Scientist: The target is a DUF6907 domain-containing protein from Nocardioides. The site spans several strands, a short helix and neighbouring loops, and the binder is a nanobody.

Target sequence: MDDQRPTWLQESCPAWCTREHEEDDHPADRYHASEATFLPAIAATADTVPAASSADAVELIIHIRRQLDDPTDWVTVEPAQTRLPRLTLTRESAARLVRALAEQLDRDA

Starting nanobody: QVQLVESGGGLVQPGRSLRLSCAASGYTLDYYSVAWYRQAPGKQRELVASITEDGDTKYADSVKGRFTISRDNGKNTVYLQMNSLKPEDTAVYYCNVKIINYWGQGTQVTVSS

Predicted structure:
Amino acid sequence: MDDQRPTWLQESCPAWCTREHEEDDHPADRYHASEATFLPAIAATADTVPAASSADAVELIIHIRRQLDDPTDWVTVEPAQTRLPRLTLTRESAARLVRALAEQLDRDA
Amino acid sequence: QVQLVESGGGLVQPGRSLRLSCAASGYTLDYYSVAWYRQAPGKQRELVASITEDGDTKYADSVKGRFTISRDNGKNTVYLQMNSLKPEDTAVYYCNVKIINYWGQGTQVTVSS
């Protein structure tokens, strides 16, 4: 039952946190995290100009994390496969990225 | 598609050993903490052991010294070695990838004479 909070958890969970915090959690696992979003995508797998012959289906995993006693939210976008890079930004920078992407995509209008 | 599959459960006598595996597909475990949980009939699920991405481990008091969690990133698999099994270890064992809160289907371990 969630009424017994772990002794190490002295702050309220953010509204987006879905982790069940437990007394026996490893110290390195004692943080807040969102439910992950799994996003199917088509990604280029080479450092060259994208082409259909070098594109693969991937699954992108998106989540937010906040450490205890630290107000910074970190947004991660990562491929399920380790060979592709992952991106971790502050919440503010991630919001800026969303707007910049929307602006680029609107140029086709 | 991300999948976690537990295996290695079974019926064993007290004092014997089993090795459970949690194999991931469509997803690389390298960056993530993984935990084993167990749930006996009529009881709440309890944390048994965890391993961080850096290989640090933590155990419940009831299994400390008898169980060992390990990871093999080359095989994309996390293991639970269970030695000196007791009847009270009887449960369905589940693995969980901590940050994404993803669970396997579970594997039954029964320790009985």
């Amino acid at each position: 039952m969630d009424d017994q909070r772990p002794t190490w958890l002295q702050e309220s969970c953010p509204a987006w946190c879905t982790r069940e915090h437990e007394e026996d959690d490893h110290p390195a696992d004692r943080y807040h995290a969102s439910e992950a979003t799994f996003l199917p995508a088509i990604a280029a797998t080479a450092d060259t100009v994208p082409a259909a012959s070098s594109a693969d289906a991937v699954e992108l995993i998106i989540h937010i994390r906040r450490q205890l006693d630290d107000p910074t939210d970190w947004v991660t976008v990562e491929p399920a496969q380790t060979r592709l890079p992952r991106l971790t930004l502050t919440r503010e920078s991630a919001a800026r990225l969303v707007r910049a992407l929307a602006e680029q995509l609107d140029r086709d209008a | 598609q991300v999948q976690l599959v537990e295996s290695g459960g079974g019926l064993v006598q007290p004092g014997r050993s089993l090795r459970l595996s949690c194999a991931a597909s469509g997803y690389t475990l390298d960056y993530y903490s993984v935990a084993w949980y167990r749930q006996a009939p009529g009881k709440q699920r309890e944390l048994v052991a965890s391993i961080t991405e850096d290989g640090d481990t933590k155990y419940a008091d009831s299994v400390k010294g008898r169980f060992t969690i390990s990871r093999d990133n080359g095989k994309n698999t996390v293991y639970l070695q269970m030695n000196s099994l007791k009847p009270e270890d009887t449960a369905v064992y589940y693995c969980n990838v901590k940050i994404i809160n993803y669970w396997g289907q579970g594997t039954q371990v029964t320790v009985s004479s």

Colleague: Numbering is sequential along each chain, with no antibody scheme. All structures and outcomes here are predictions, with no affinity measurements behind them.

Scientist: What does T57K/I100L do?

Colleague: Thr57 in CDR2 grazes target His26, and Ile100 in CDR3 rests against target Phe38. The pair is predicted to be harmless but brings no gain, so the starting design remains the baseline. Lys57 stays peripheral, while Leu100 meets target Ile61, probably trading one hydrophobic contact for another.

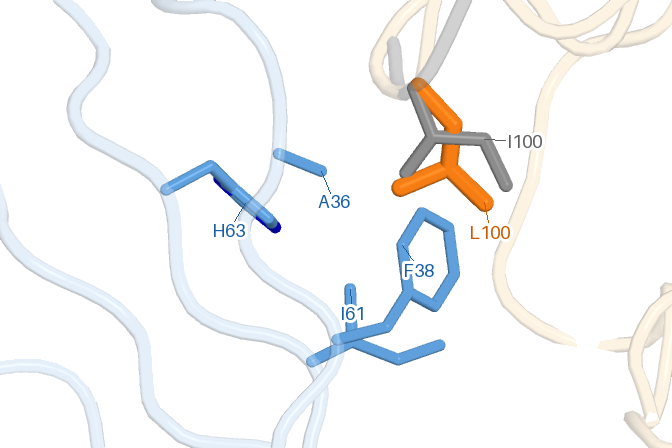
I100L near target Ala36, Phe38, Ile61 and His63, with the old side chain gray, the new orange and target residues blue. The close-ups each come from a single predicted structure, whose polar contacts are dashed; the text follows the consensus of the predictions, so the two can differ.

Scientist: And Y32K/K58I?

Colleague: Tyr32 in CDR1 hydrogen-bonds to target Glu78. Lys58 in CDR2 lies along target Asp24 to Pro27, forming a salt bridge with Asp24. Predicted affinity is lower. No reliable pose emerges, so lost polar contacts are only a possible cause.

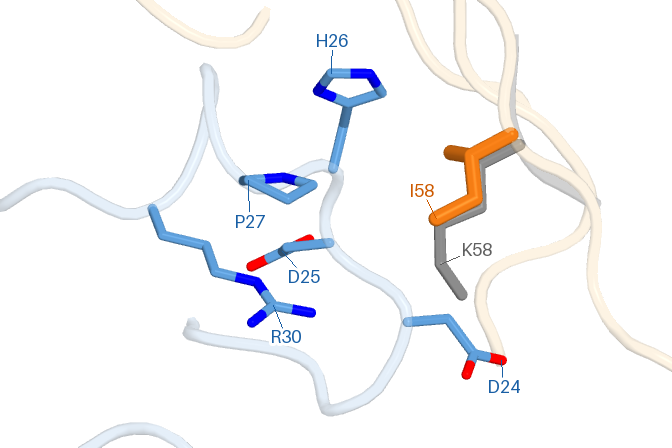
K58I beside target Asp24 to Pro27.

Scientist: What about T52G?

Colleague: Thr52 in CDR2 leans on target His26. The edit is expected to hurt. The binder's placement is uncertain, but glycine presumably leaves that ring without a packing partner.

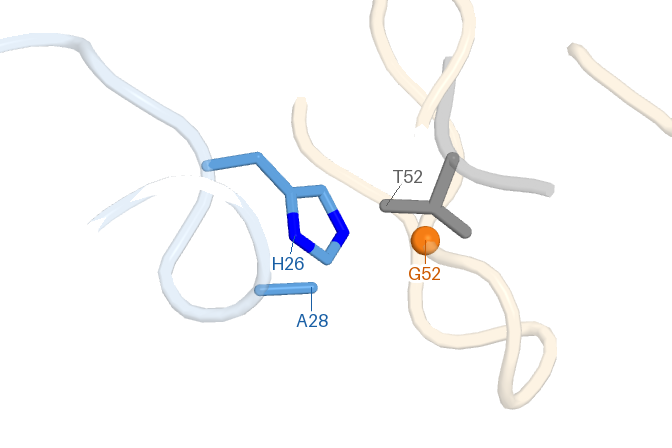
T52G with target His26 and Ala28.

Scientist: How does G26V/K58Y fare?

Colleague: Gly26 in CDR1 skims target Ala80, and Lys58 pairs with target Asp24. The predicted effect is negative, with no dependable structure. Tyrosine cannot supply the salt bridge, though either edit could be responsible.

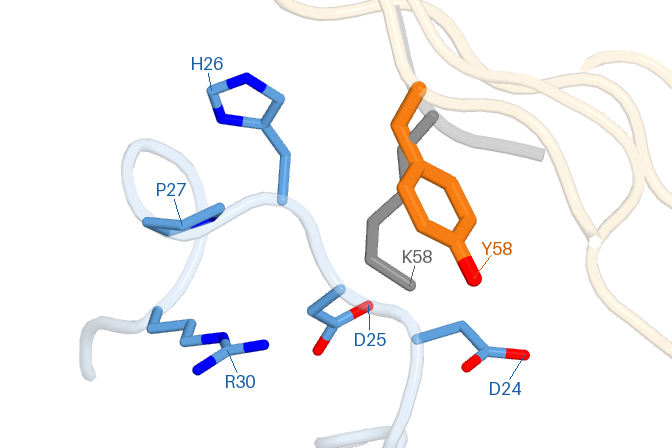
K58Y beside target Asp24 to Pro27.

Scientist: And T52V?

Colleague: Thr52, again, touches target His26. This edit is expected to enhance affinity and joins the baseline. Val52 keeps that contact and adds target Ala28. Valine resembles threonine with a methyl replacing the hydroxyl, so this spot seems to reward nonpolar bulk, which glycine lacks.

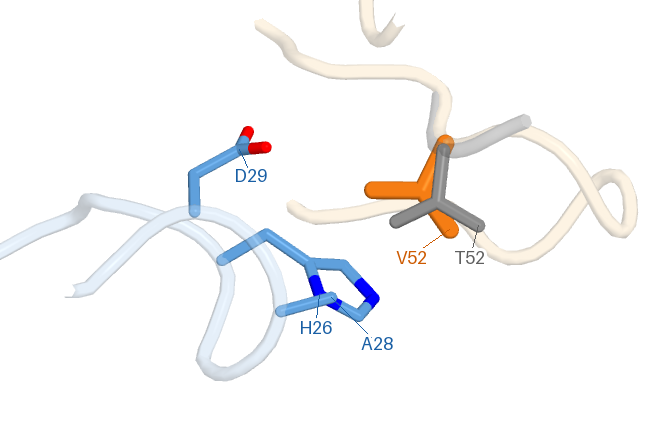
T52V with target His26, Ala28 and Asp29.

Scientist: What happens with T28S?

Colleague: Thr28 in CDR1 touches target Thr82 and shares a backbone hydrogen bond with target Ala80. Predicted affinity is about the same, and the baseline stands. Ser28 loses that bond, but binder Ile99 and Ile100 gain hydrogen bonds to target Tyr31 and Ala36, perhaps compensating.

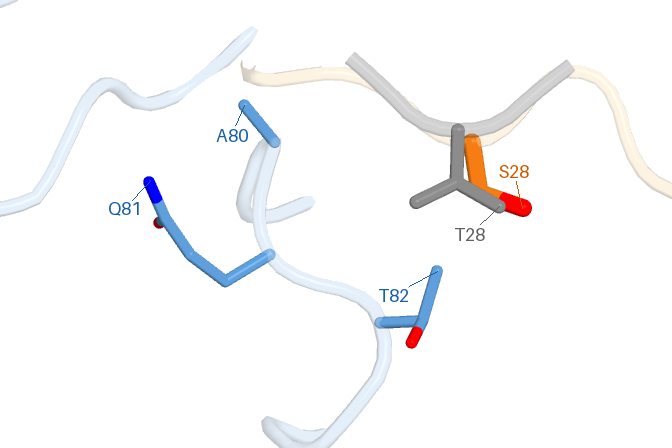
T28S with target Ala80, Gln81 and Thr82.

Scientist: And N101Q?

Colleague: Asn101 in CDR3 hardly reaches target Thr18. The predicted effect is neutral, so the edit is not kept. Gln101 hydrogen-bonds to Thr18 and the backbone of target Ala33 and Ser34. The contacts don't explain why nothing improves.

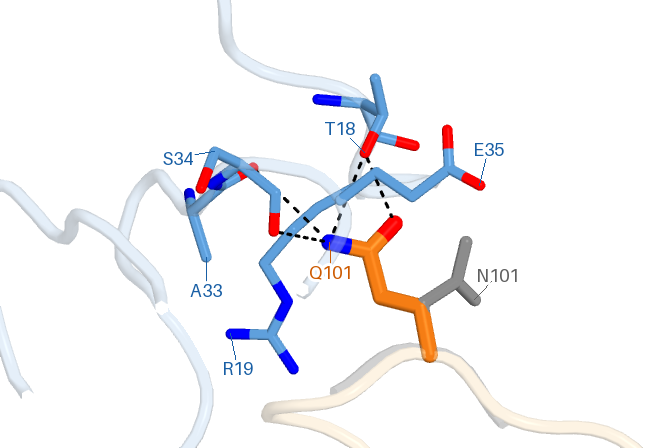
N101Q among target Thr18, Arg19, Ala33 and Ser34.

Scientist: What of S50L/K58R?

Colleague: Ser50 in CDR2 brushes target His26 and Asp29, while Lys58 bridges to target Asp24. This mutant is expected to reduce affinity greatly, and its pose is unresolved. Arginine preserves the charge, so its shape or crowding by leucine may be the trouble.

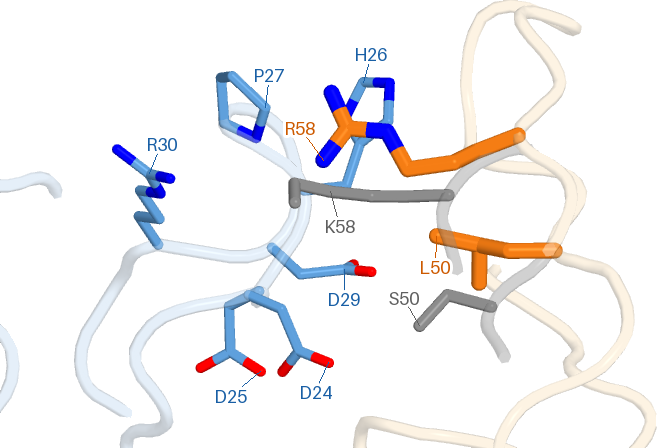
S50L/K58R with target Asp24, His26 and Asp29.

Scientist: And S50Q/K58H?

Colleague: The same contacts are at stake. Predicted affinity is far lower, again without a trustworthy pose. Both mutants enlarge binder position 50 and replace Lys58, so crowding and loss of the lysine cannot be told apart.

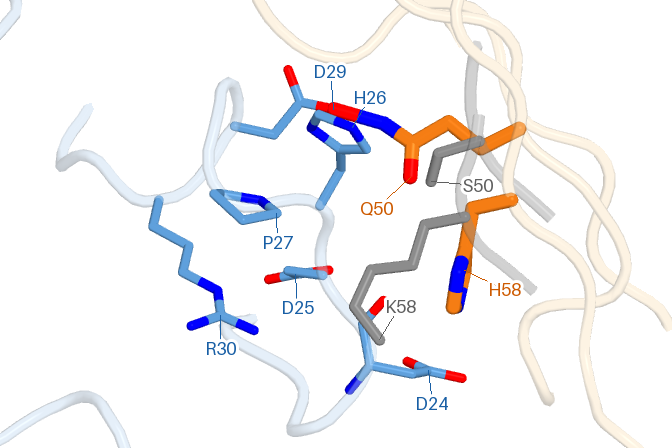
S50Q/K58H with target Asp24, His26 and Asp29.

Scientist: How about I99D/N101D?

Colleague: Ile99 in CDR3 sits against target Tyr31 and His63, and Asn101 grazes target Thr18. The pair is predicted to be helpful, and both edits enter the baseline. Asp99 forms a salt bridge with target Arg65, while Asp101 hydrogen-bonds to target Thr18 and the Arg19 backbone. Binder Val52 loses target Ala28. The acids probably suit the two arginines, though neither edit earns the credit alone.

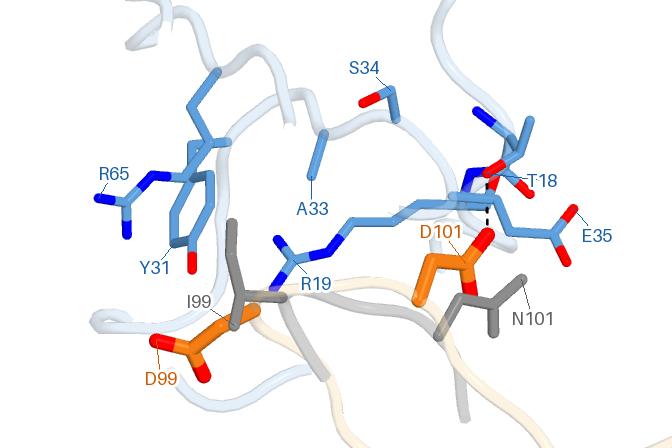
I99D/N101D with target Thr18, Arg19, Tyr31 and Arg65.

Scientist: What does Y27V/Y102S do?

Colleague: Tyr27 in CDR1 contacts target Ala80, and Tyr102 in CDR3 contacts target Phe38. The mutant is expected to hurt. The pose shifts, Val27 makes only glancing contacts and Ser102 has no steady partner. Lost aromatic packing may outweigh a new salt bridge from binder Asp30 to target Arg83.

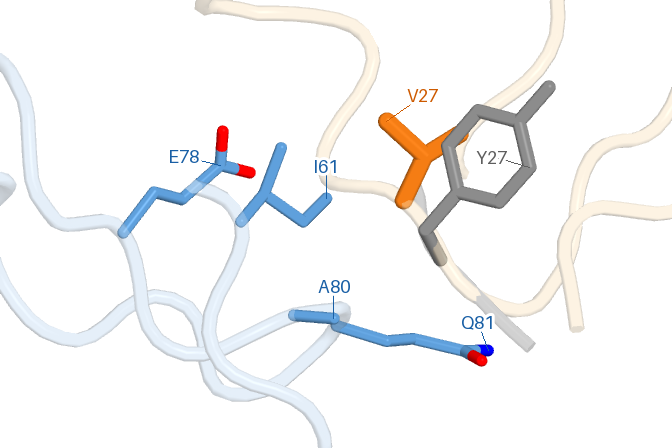
Y27V near target Ile61, Glu78, Ala80 and Gln81.

Scientist: And T28V/S33K?

Colleague: Thr28 has its backbone bond to target Ala80, and Ser33 in CDR1 hydrogen-bonds to target Asp29. The predicted effect is strongly negative. Both bonds vanish, and Lys33 presses on target Ala28 and Asp29. Lysine may be too long here despite its complementary charge, but Val28 could contribute.

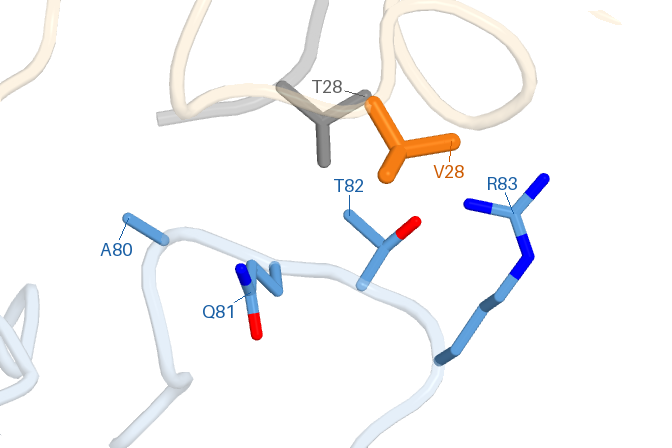
T28V beside target Ala80 to Arg83.

Scientist: What about Y27F/K98R?

Colleague: Tyr27 touches target Ala80. Lys98 in CDR3 forms a salt bridge with target Asp25 and lies against target Arg19 and Asp29. Predicted affinity is higher, making this the baseline. Phe27 keeps its contact without the hydroxyl. Arg98 retains the lysine's contacts and adds a hydrogen bond to the backbone of target Glu20, a plausible source of the gain, though the edits aren't separated.

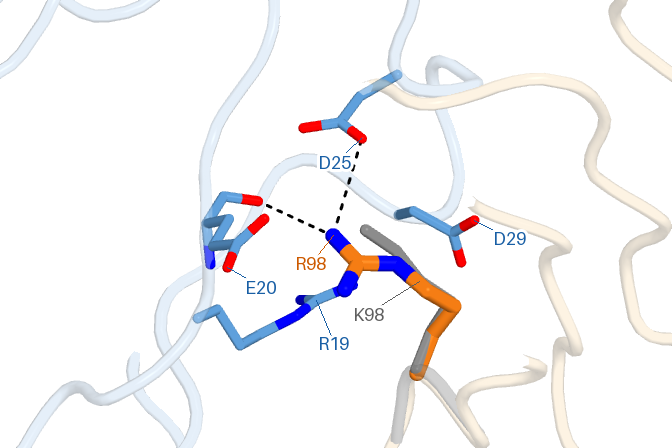
K98R among target Arg19, Glu20, Asp25 and Asp29.

Scientist: And R98D?

Colleague: Arg98 pairs with target Asp25 but also sits near the like-charged target Arg19. The reversal is predicted to be very harmful. No reliable pose results, but repulsion from target Asp25 and Asp29 likely outweighs any attraction to Arg19.

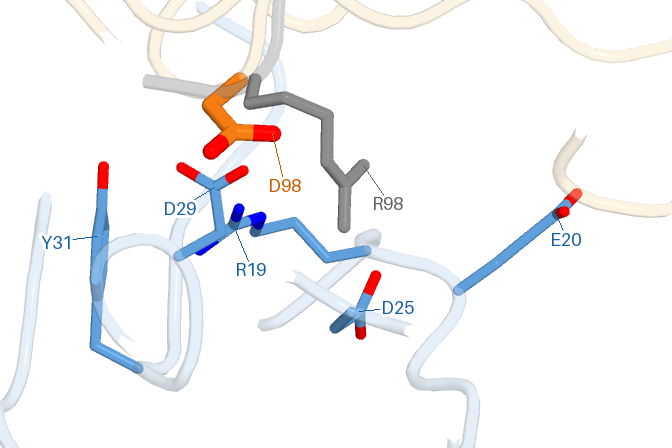
R98D laid onto the earlier design's pose, near target Arg19, Asp25 and Asp29.

Scientist: How does K58Q/Y102N fare?

Colleague: Lys58 bridges to target Asp24, and Tyr102 rests on target Phe38. This is expected to reduce affinity sharply. Gln58 hydrogen-bonds to the backbone of target Asp24 and Asp25, while Asn102 makes no lasting contact. Those bonds apparently cannot replace the salt bridge and aromatic packing together.

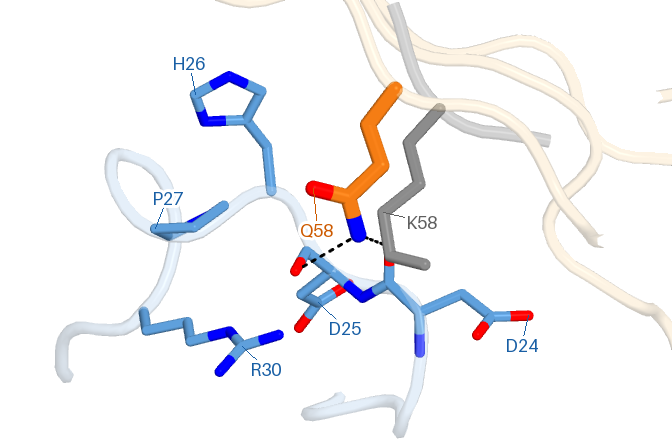
K58Q beside target Asp24 to Pro27.

Scientist: What happens with T57S/I100P?

Colleague: Thr57 skims target His26. Ile100 now touches target Ala36 and His63, with a backbone hydrogen bond to Ala36. Predicted affinity is much lower. Ser57 stays peripheral, while Pro100 meets target Phe38 and Ile61 and loses the bond. Proline, rigid and lacking an amide hydrogen, is the likelier cause.

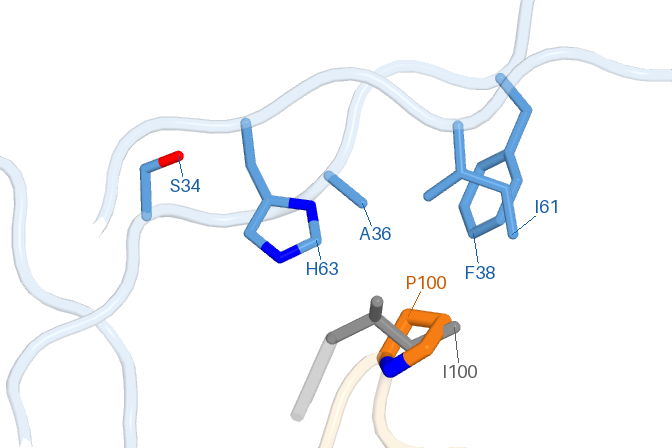
I100P with target Ala36, Phe38, Ile61 and His63.

Scientist: And Y31H/T57I?

Colleague: The binder's Tyr31 in CDR1 and Thr57 only brush target Arg83 and His26, respectively. The pair is predicted to be harmless, leaving the baseline as it is. His31 grazes target Glu78 and Thr82, and Ile57 grazes His26. A few contacts elsewhere disappear, but both positions seem marginal.

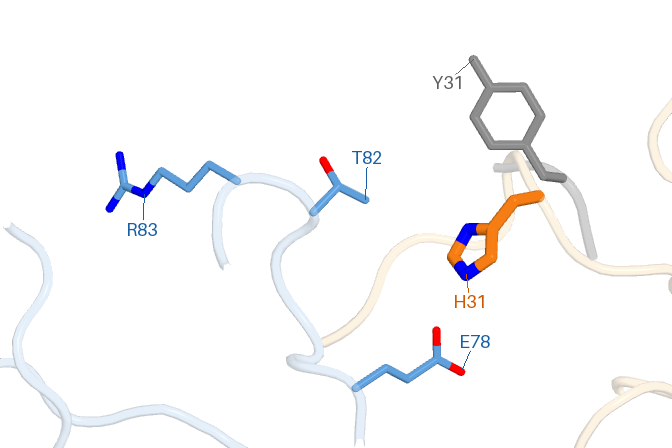
Y31H near target Glu78, Thr82 and Arg83.

Scientist: Which design is best overall?

Colleague: The one carrying Y27F/T52V/K98R/I99D/N101D, whose predicted affinity is far higher than the starting design's, with a confidently modelled interface.

Final sequence: QVQLVESGGGLVQPGRSLRLSCAASGFTLDYYSVAWYRQAPGKQRELVASIVEDGDTKYADSVKGRFTISRDNGKNTVYLQMNSLKPEDTAVYYCNVRDIDYWGQGTQVTVSS

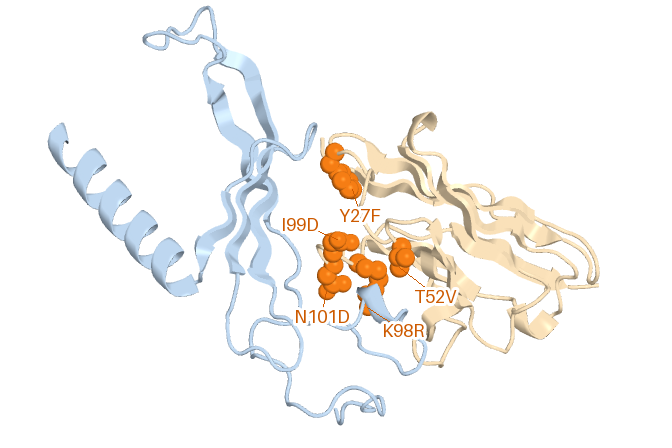
The final complex, with the target pale blue, the binder pale orange and side chains that differ from the start as orange spheres.

Scientist: So what does this target want from a binder?

Colleague: The predictions favor a CDR3 matched to local charge: Arg98 facing target Asp25, with Asp99 and Asp101 near target Arg65 and Arg19. Between them, binder position 100 suits a hydrophobic residue whose backbone can bond to target Ala36. In CDR2, they favor compact, nonpolar Val52 against target His26.

Paired edits suggest, less firmly, keeping the binder's Lys58 for target Asp24, Tyr32 for target Glu78, aromatic rings at 27 and 102, and small side chains at 33 and 50. Binder positions 31 and 57 look tolerant. The clearest things to avoid are an acid at 98 and, probably, proline at 100.